Building a minibinder against dTDP-4-dehydrorhamnose 3,5-epimerase, one mutation at a time

The target here is dTDP-4-dehydrorhamnose 3,5-epimerase, an enzyme of the bacterial pathway that makes the sugar donor dTDP-L-rhamnose. The sequence used may be one domain of it.

Target sequence: MPFTFQPLEIPEVVLVEARTYGDARGFFKETFKRSAFADHGLPTEFVQDNFSRSARGVLRGLHYQLQPRAQGKLVSVSHGAIFDVAVDIRKGSPTFGRWVGVRLDGEEHKMLWVPEGFAHGFAALSDATDVAYKVTREYAPEADRGLRWDDPTLSIDWPIDQPILSEKDRGHPALADAENNFTYGGSEA

The binder is a 63-residue minibinder.

Starting design: MKVEVEKKGENVVIRLFGPNIVVFFGLNPKTKEGREFLRRVLSAKDEAIREKIRRKLEEVLSR

Structure prediction before any mutation:
Amino acid sequence: MPFTFQPLEIPEVVLVEARTYGDARGFFKETFKRSAFADHGLPTEFVQDNFSRSARGVLRGLHYQLQPRAQGKLVSVSHGAIFDVAVDIRKGSPTFGRWVGVRLDGEEHKMLWVPEGFAHGFAALSDATDVAYKVTREYAPEADRGLRWDDPTLSIDWPIDQPILSEKDRGHPALADAENNFTYGGSEA
Amino acid sequence: MKVEVEKKGENVVIRLFGPNIVVFFGLNPKTKEGREFLRRVLSAKDEAIREKIRRKLEEVLSR
């Protein structure tokens, strides 16, 4: 009831919508609830919370951490809007190298669950764009890796032409050349 | 629901503008993996949405 969970076109990536309770003073919402996430098979142990503010046109990503420091991320927007992208990098996955992108904003109270084995990035669509996310493992710089935002084999449909990137994010390799120790251990249905 | 399809190199991008969510995804329709991904996506949609996606995809690929 306080959350709805909608698997996306790559079903391990899940849209999470928080119910809001409003009156003349404003609104209240729960942004994480252990029991609700457990009931839907999502992780319940988040160990670090991050916040960023980005200018319009900033692109951050695509990021992941190698095993055994892999991170799942619960991504939300508290102000503004982003195009939020998850790329499946699990070798042997039926969706390896495929991506989904979702618009998130601070008015619709939706979050994106990006599981371990996915590279993550976002493009800021507003002049002040505030992103908060919870992660399942702490930042580990020795395991930190990335993919180039404009990898032609991924062909991510970013809704910006000339992104503003950090020097580090400009230097990431294509998926075919990236260090990647994820392997898919899927079950058959 | 509004559906757009666009060629991007060897891939197509499919854009779904739904009442609740806007979702984009891409695939290469000339590969086995891409066709299988498309099939799995389509199997999860109702018939009206499947037909819209197929029609838009056919339009793009016939050019």
């Amino acid at each position: 009831m306080p959350f709805t969970f909608q698997p996306l076109e790559i079903p391990e990536v899940v849209l999470v919508e928080a119910r809001t309770y409003g009156d003349a003073r404003g609104f209240f919402k729960e942004t994480f609830k252990r029991s609700a996430f457990a009931d839907h098979g999502l992780p319940t142990e988040f160990v670090q919370d991050n916040f960023s503010r980005s200018a319009r046109g900033v692109l951050r990503g695509l990021h992941y951490q190698l095993q055994p420091r892999a991170q799942g991320k619960l991504v939300s927007v508290s102000h503004g809007a982003i195009f939020d992208v998850a790329v499946d990098i699990r070798k042997g996955s039926p969706t390896f190298g495929r991506w989904v992108g979702v618009r998130l904003d601070g008015e619709e109270h939706k979050m994106l669950w990006v599981p371990e084995g996915f590279a993550h990035g976002f493009a800021a669509l507003s002049d002040a764009t505030d992103v908060a996310y919870k992660v399942t493992r702490e930042y580990a710089p020795e395991a930190d890796r990335g993919l180039r935002w404009d990898d032609p084999t991924l062909s991510i449909d970013w809704p910006i032409d000339q992104p503003i990137l950090s020097e580090k994010d400009r230097g990431h390799p294509a998926l075919a050349d990236a260090e990647n120790n994820f392997t898919y251990g899927g079950s058959e249905a | 629901m509004k559906v757009e399809v666009e060629k991007k190199g060897e891939n197509v991008v499919i854009r779904l503008f739904g009442p609740n969510i806007v979702v984009f995804f891409g695939l290469n329709p000339k590969t086995k993996e891409g066709r299988e991904f498309l099939r799995r996506v389509l199997s999860a949609k109702d018939e009206a949405i499947r037909e819209k996606i197929r029609r838009k995809l056919e339009e793009v690929l016939s050019r």

Every pose, contact and ranking below is computed from predicted structures and scored at the interface; nothing has been measured in a lab.

In its predicted pose, the starting design lays its third strand along a target strand that runs through Arg98, Trp99, Val100, Gly101, Val102 and Arg103. The backbones of the binder's Val22 and Phe24 hydrogen-bond with the backbones of the target's Arg103 and Gly101. Phe24 also puts its ring against the target's Phe83, Trp99 and Asp157, while its neighbour Phe25 sits on Glu9 and Val100. Ile21 covers the target's Leu15 and Val102, and the backbone of Asn20 hydrogen-bonds to Lys110.

On one side of that strand, the binder meets a polar, acidic patch. Lys8 and Arg15 form salt bridges with the target's Asp157, Val13 lies against Trp99 and Asp157, and the side chain of Asn11 hydrogen-bonds to Ser155 and to the backbone of Thr153. On the other side, the first helix covers a target loop: Phe37 touches Glu9, Ile10, Thr95 and Arg98, Arg40 rests on Pro94, and Val41 lies on Glu9. Just past the helix, Lys45 forms a salt bridge with Glu9.

Each round below changes the running best, which at the outset is this starting design.

Round 1 is Ile21Thr, on strand 3. The mutant is inferior by the score, so the start remains the running best. Ile21 covers the target's Leu15 and Val102; Thr21 keeps Leu15 but loses Val102. Threonine is smaller and more polar than isoleucine, which probably makes it a weaker partner for two greasy side chains.

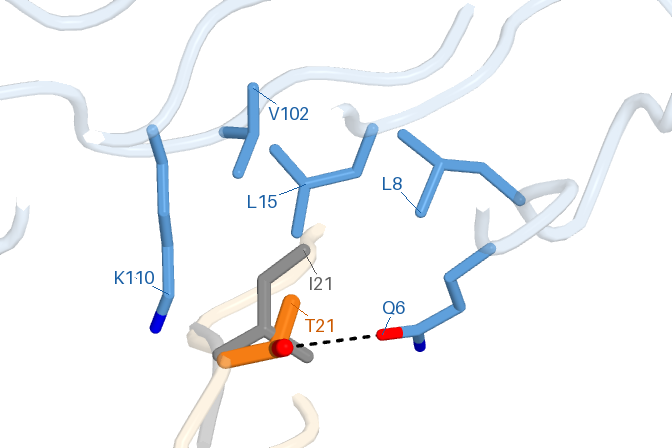
Close-up of Ile21Thr, with the old side chain in gray, the new one in orange and the target's Leu15, Val102, Gln6, Leu8 and Lys110 in blue. These views use one predicted model apiece and draw its polar contacts as dashes; the text goes by what most predictions agree on, which may be fewer bonds.

Round 2 moves along the same strand to Gly26Asn. This mutation is predicted to impair binding badly, and the running best is unchanged. Gly26 has no side chain and only grazes the target's Arg98 and Trp99. Asn26 finds no lasting partner on the target, the whole pose shifts, and Asn11 loses its hydrogen bond to Ser155. The likely problem is size: a side chain now has to fit where there was none.

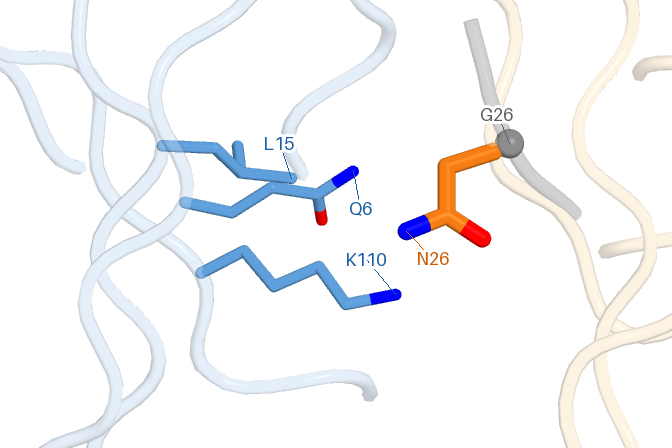
Close-up of Gly26Asn, with the old binder laid onto the new pose and the target's Gln6, Leu15 and Lys110 drawn.

Round 3 stays at that position with a smaller residue, Gly26Ser. Predicted affinity again decreases by a large margin, and Gly26 stays. What is instructive is that the local contacts look richer: Ser26 hydrogen-bonds to the target's Trp99 and lies against it, and Asn11 picks up a hydrogen bond to Arg98. The one listed loss is Ile21's contact with Val102. Even a small side chain seems unwelcome here, and a new hydrogen bond doesn't make up for it.

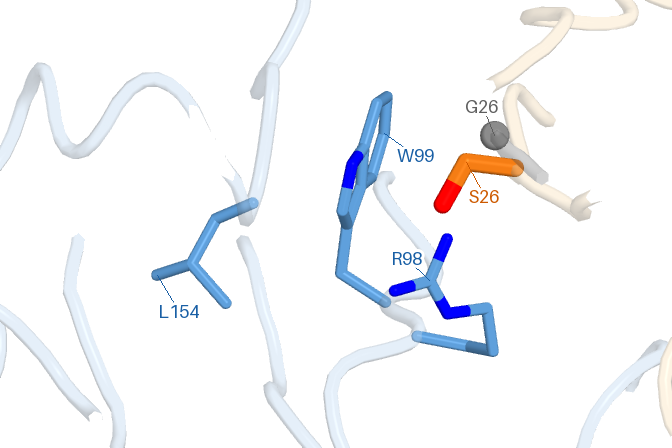
Close-up of Gly26Ser, with the target's Arg98, Trp99 and Leu154 drawn.

Round 4 is Lys8Arg, on strand 1, which swaps one positive residue for another. The mutant ranks far lower, so Lys8 is kept. Arg8 still forms the salt bridge with the target's Asp157 and even lies more closely against it, while over on the helix Phe37 loses its contact with Glu9. These contacts don't account for so large a drop. The safe reading is that preserving the charge is not enough to preserve the predicted binding.

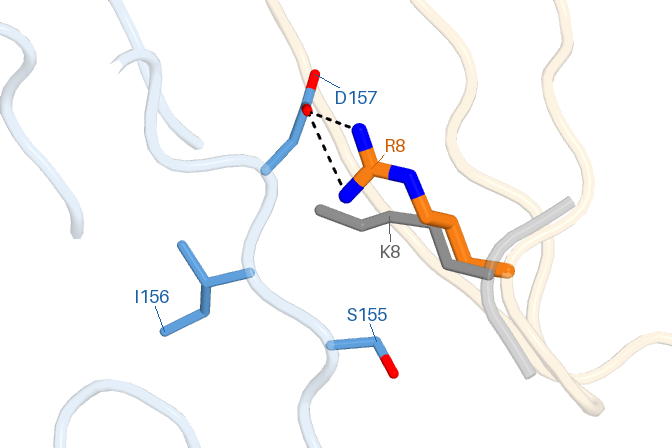
Close-up of Lys8Arg, with the target's Asp157, Ser155 and Ile156 drawn.

Round 5 is Phe24Leu, in the middle of strand 3. By the score it is much inferior, and Phe24 stays in the running best. Phe24 touches the target's Phe83, Trp99 and Asp157. Leu24 keeps the first two and the backbone pairing with Gly101, but no longer reaches Asp157. Elsewhere, Ile21 gains contact with Lys110, and Glu6 ends up near Asp157, where two negative charges face each other. The simplest inference is that leucine, with no aromatic ring, is a poorer match for the target's own aromatic pair.

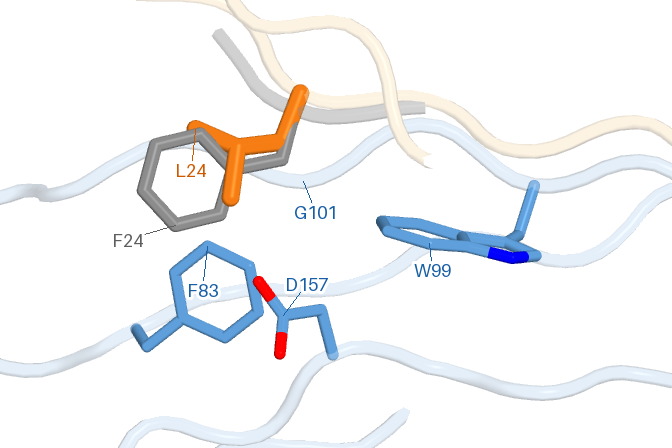
Close-up of Phe24Leu, with the target's Phe83, Trp99, Gly101 and Asp157 drawn.

Round 6 makes the same kind of swap on the first helix: Phe37Leu. It is predicted to impair binding severely, and the running best does not change. Phe37 spans the target's Glu9, Ile10, Thr95 and Arg98, whereas Leu37 holds on to Arg98 alone. Ile21 also loses Val102, and Phe25 loses Val100. Leucine is probably too small to cover the patch that the phenylalanine ring covers.

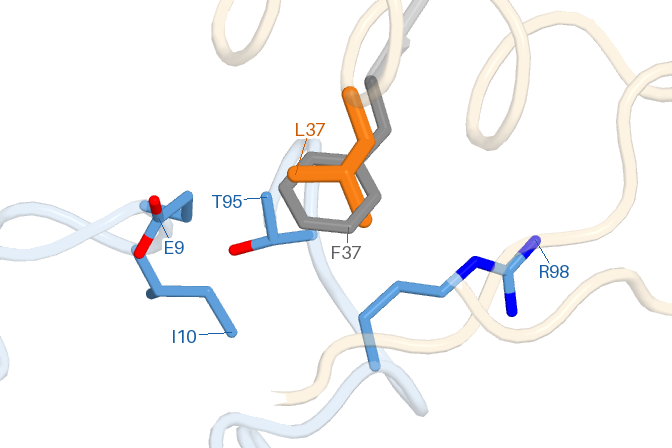
Close-up of Phe37Leu, with the target's Glu9, Ile10, Thr95 and Arg98 drawn.

Round 7 is Arg40Trp, one helical turn further on. The result ranks far below the running best, which keeps Arg40. Arg40 rests on the target's Pro94. With Trp40, the prediction no longer settles on a placement that can be trusted, so there are no new contacts worth interpreting. Tryptophan is bulky and rigid where arginine is long and flexible, and that may be why the loop does not accommodate it.

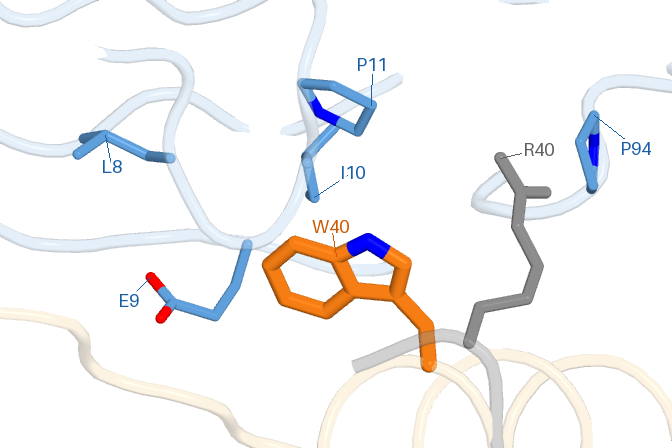
Close-up of Arg40Trp, with the variant laid onto the earlier design's pose and the target's Pro94, Leu8, Glu9, Ile10 and Pro11 drawn.

Round 8 is Leu27Arg, near the end of strand 3. Predicted affinity falls steeply, and Leu27 is retained. Leu27 only skims the target's Arg98, and the arginine variant has no reliable predicted pose. Charge offers a plausible reason, since the mutation places a second positive group close to the target's positive Arg98.

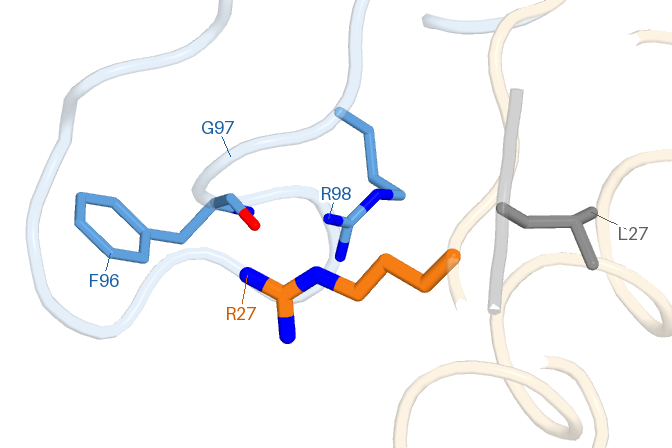
Close-up of Leu27Arg, with the variant laid onto the earlier design's pose and the target's Arg98, Phe96 and Gly97 drawn.

Round 9 is Asn11Glu, on strand 2. The mutant is far inferior by the score, leaving the running best as it was. The side chain of Asn11 hydrogen-bonds to the target's Ser155 and to the backbone of Thr153. Glu11 gives up both bonds, still touches Ser155, and gains a salt bridge with Arg98; Glu6 also comes near Asp157. On paper a salt bridge is a good trade, yet the prediction disagrees. Perhaps a full negative charge is harder to accommodate here than a neutral amide.

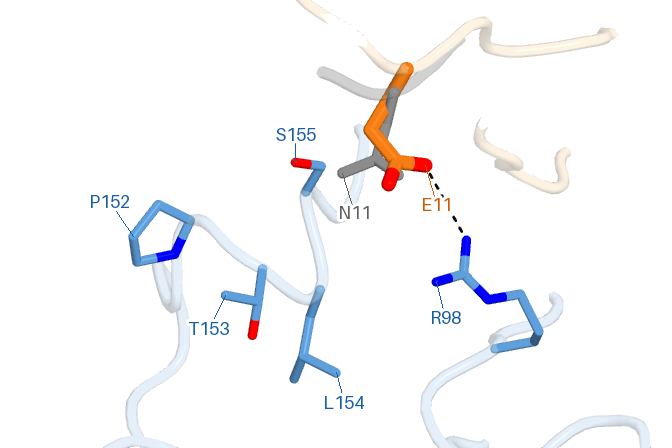
Close-up of Asn11Glu, with the target's Arg98, Ser155, Thr153, Pro152 and Leu154 drawn.

Round 10 returns to the centre of strand 3 with Phe24Tyr. This one is predicted to improve binding, and it becomes the new running best. Tyr24 still covers the target's Phe83 and Trp99, now touches Gly101 as well, and keeps the backbone pairing there, though it loses Asp157. The surroundings change too. Leu16 and Val23 both move onto Glu9, while Asn11 loses its hydrogen bonds to Ser155 and Thr153, Phe37 lets go of Glu9, and Glu6 sits near Asp157 with like charge. Tyrosine keeps the aromatic ring that leucine lacked, which fits the pattern so far. What its extra hydroxyl contributes is not visible in the contacts.

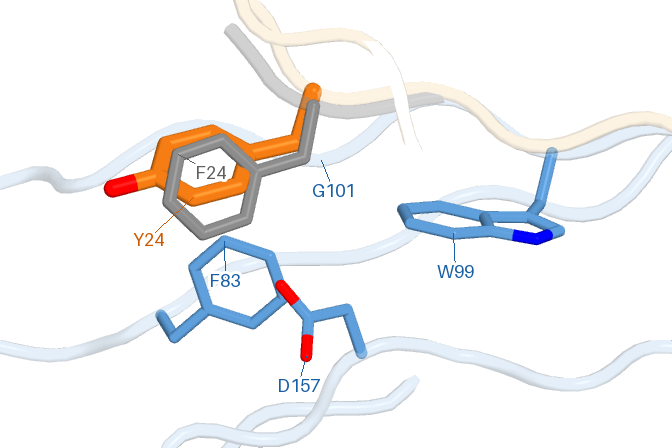
Close-up of Phe24Tyr, with the target's Phe83, Trp99, Gly101 and Asp157 drawn.

Round 11 repeats Phe37Leu, this time with Tyr24 in place. It ranks far lower once more, and Phe37 stays. In this background Phe37 touches the target's Ile10, Thr95 and Arg98. With Leu37 the prediction fails to find a dependable pose at all. The inference from round 6 still fits: leucine is too small to do this ring's job.

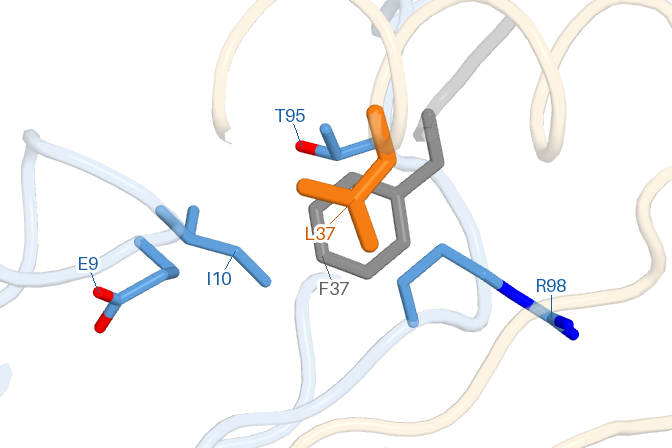
Close-up of Phe37Leu in the Tyr24 background, with the target's Ile10, Thr95, Arg98 and Glu9 drawn.

Round 12 is Gly26Phe, the largest side chain put at this position. Predicted binding is much worse, and the glycine remains. Gly26 still only brushes the target's Arg98 and Trp99, and Phe26 leaves the complex without a trustworthy pose. Asparagine, serine and phenylalanine differ widely in size and polarity, yet all three do badly. What they share is having a side chain where glycine has none.

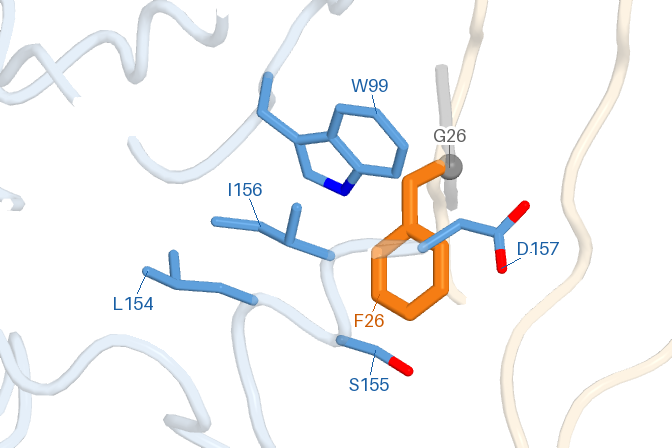
Close-up of Gly26Phe, with the variant laid onto the earlier design's pose and the target's Trp99, Leu154, Ser155, Ile156 and Asp157 drawn.

Round 13 is Leu16Glu, on strand 2. The score puts it far behind the running best, which keeps Leu16. Leu16 lies against the target's Glu9. Glu16 loses that contact, and the binder adopts a different pose in which the new residue sits near Asp157. Putting a negative charge among the target's acidic residues is a reasonable explanation, although the change of pose makes it hard to pin the loss on a single contact.

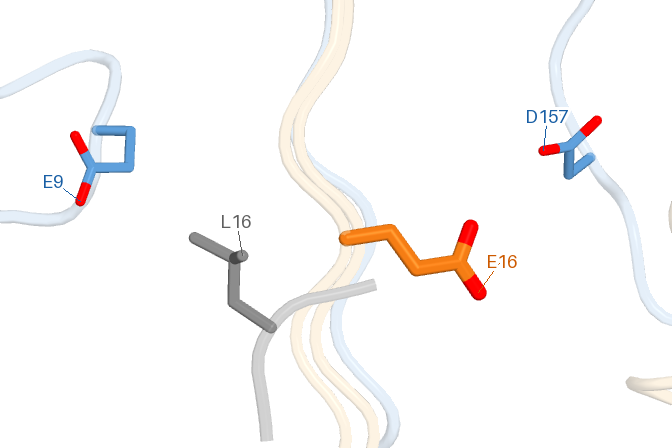
Close-up of Leu16Glu, with the target's Glu9 and Asp157 drawn.

Round 14 is Val23Lys, on strand 3. The mutation is predicted to impair binding heavily, so Val23 is kept. Val23 touches the target's Glu9, Val100 and Val102; the lysine variant yields no pose that can be relied on. Lysine might have been attracted to Glu9, but a charged group is a poor match for two valines, and that is the likelier influence.

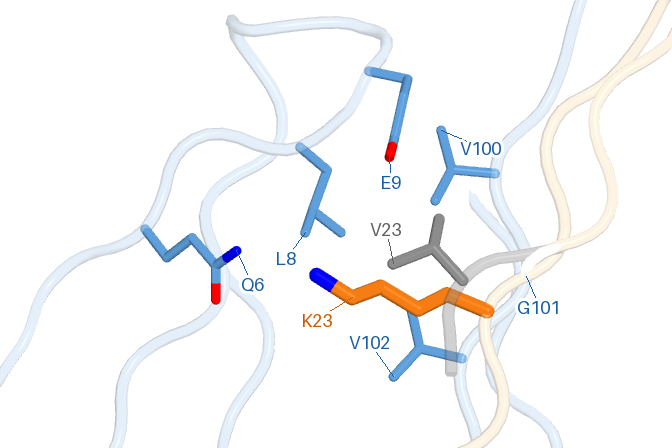
Close-up of Val23Lys, with the target's Glu9, Val100, Val102, Gln6, Leu8 and Gly101 drawn.

Round 15 is Val41Lys, on the helix. Predicted affinity decreases sharply, and the running best still carries Val41. Val41 lies on the target's Glu9, so a lysine looks like a natural salt-bridge partner. Instead, the prediction loses a dependable pose. The contacts don't explain why; they show only that matching charges on paper is no guarantee.

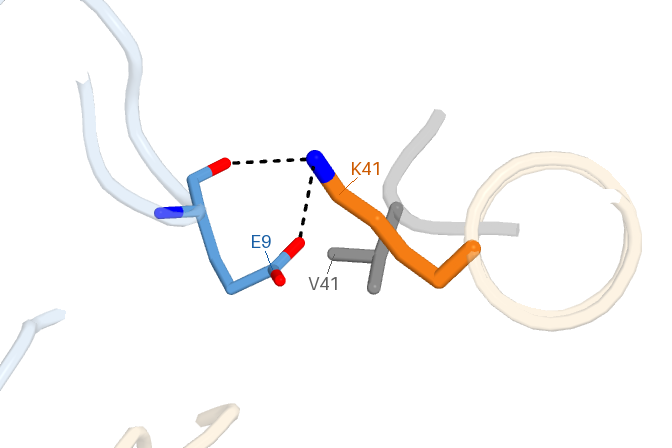
Close-up of Val41Lys, with the target's Glu9 drawn.

Round 16 is Val22Asp, on strand 3. The mutant is superior by the score and becomes the new running best, carrying both Tyr24 and Asp22. Val22 only skims the target's Gly101 and Val102, and Asp22 is hardly more engaged, lying loosely near those two and Arg103. Around it, Asn11 regains a hydrogen bond to Ser155 and Val23 reaches Leu8. Against that, Arg15 loses its salt bridge with Asp157, and Lys8 loses a hydrogen bond to the backbone of Ile156. A negative residue near the target's positive Arg103 may help, but no salt bridge appears, so the gain is only partly explained.

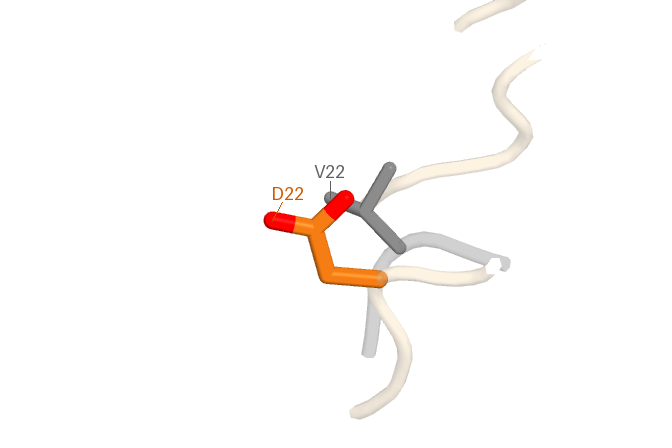
Close-up of Val22Asp, where no target residue is close enough to be drawn.

Round 17 is Tyr24Phe, which undoes the earlier change at 24 while keeping Asp22. The two designs score about the same, so Tyr24 stays. Both rings cover the target's Phe83 and Trp99 and keep the backbone pairing with Gly101. Phe24 adds contact with Arg103, and Asp22 now pairs with Arg103 through its backbone and lies against it. With Asp22 present, the aromatic ring seems to matter more than the hydroxyl.

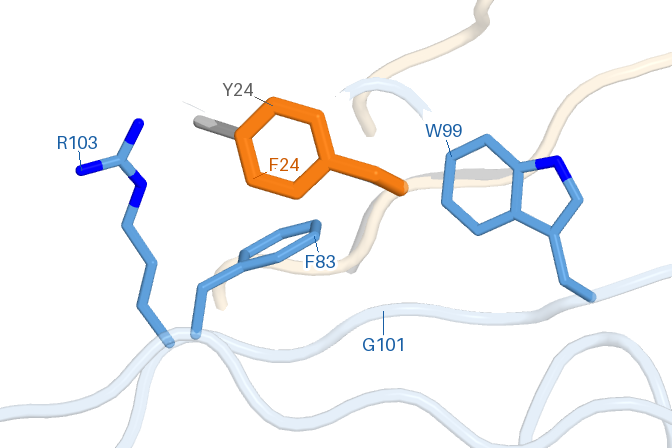
Close-up of Tyr24Phe, with the target's Phe83, Trp99, Gly101 and Arg103 drawn.

Round 18 is Ile21Thr again, now beside Asp22 and Tyr24. It neither gains nor loses appreciably, and the running best keeps Ile21. Here Ile21 is only loosely near the target's Gln6, Leu8, Leu15 and Lys110, while Thr21 rests on Leu15. Lys8 swaps its salt bridge with Asp157 for hydrogen bonds to Ser155 and the backbone of Ile156, and Val23 loses Leu8. With less greasy contact at stake than in round 1, the smaller residue probably costs less.

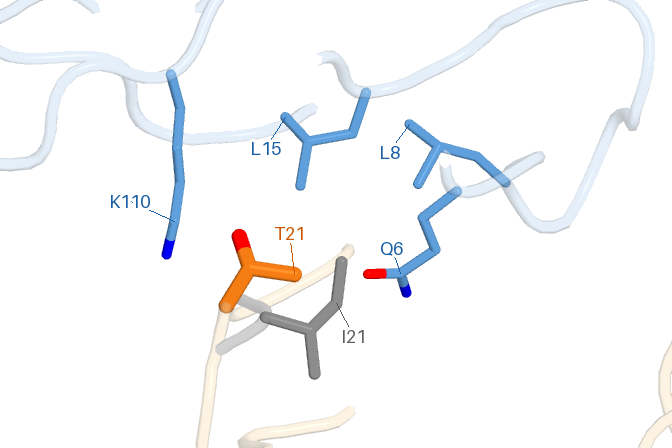
Close-up of Ile21Thr in the Asp22 and Tyr24 background, with the target's Leu15, Gln6, Leu8 and Lys110 drawn.

The best design overall is therefore the start plus Phe24Tyr and Val22Asp. It ranks far better than the starting design, and its interface is predicted with confidence.

Final design: MKVEVEKKGENVVIRLFGPNIDVYFGLNPKTKEGREFLRRVLSAKDEAIREKIRRKLEEVLSR

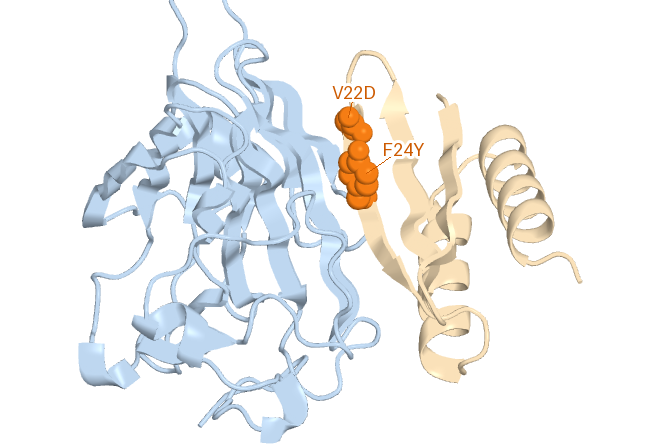
The whole final complex, with the target in pale blue, the binder in pale orange and the side chains that differ from the start shown as orange spheres.

What does this target want from a binder? The predictions favor an aromatic residue at 24, against the target's Phe83 and Trp99. Leucine does poorly there, while tyrosine beats phenylalanine in one background and only equals it in the other. They also favor phenylalanine at 37, over Ile10, Thr95 and Arg98, since leucine fails there twice. Position 26 is best left as glycine, next to Trp99 and Arg98.

Around Glu9, the predictions favor greasy residues: Leu16, Val23 and Val41. Each was tested with only one charged replacement, and a lysine facing Glu9 did not help. Near Asp157 and Ser155, Lys8 and Asn11 both outrank their single tested substitutes, even though those substitutes form salt bridges. Arg40 on Pro94 is likewise preferred to tryptophan. Asp22 is favored near Arg103, for reasons the contacts only hint at, and position 21 is forgiving once Tyr24 and Asp22 are both present.

The things to avoid are side chains at 26, extra positive charge beside Arg98, as at 27, and extra negative charge near Glu9 and Asp157. It is also unwise to judge a mutation by one new hydrogen bond or salt bridge, because several variants gain one and still rank far lower.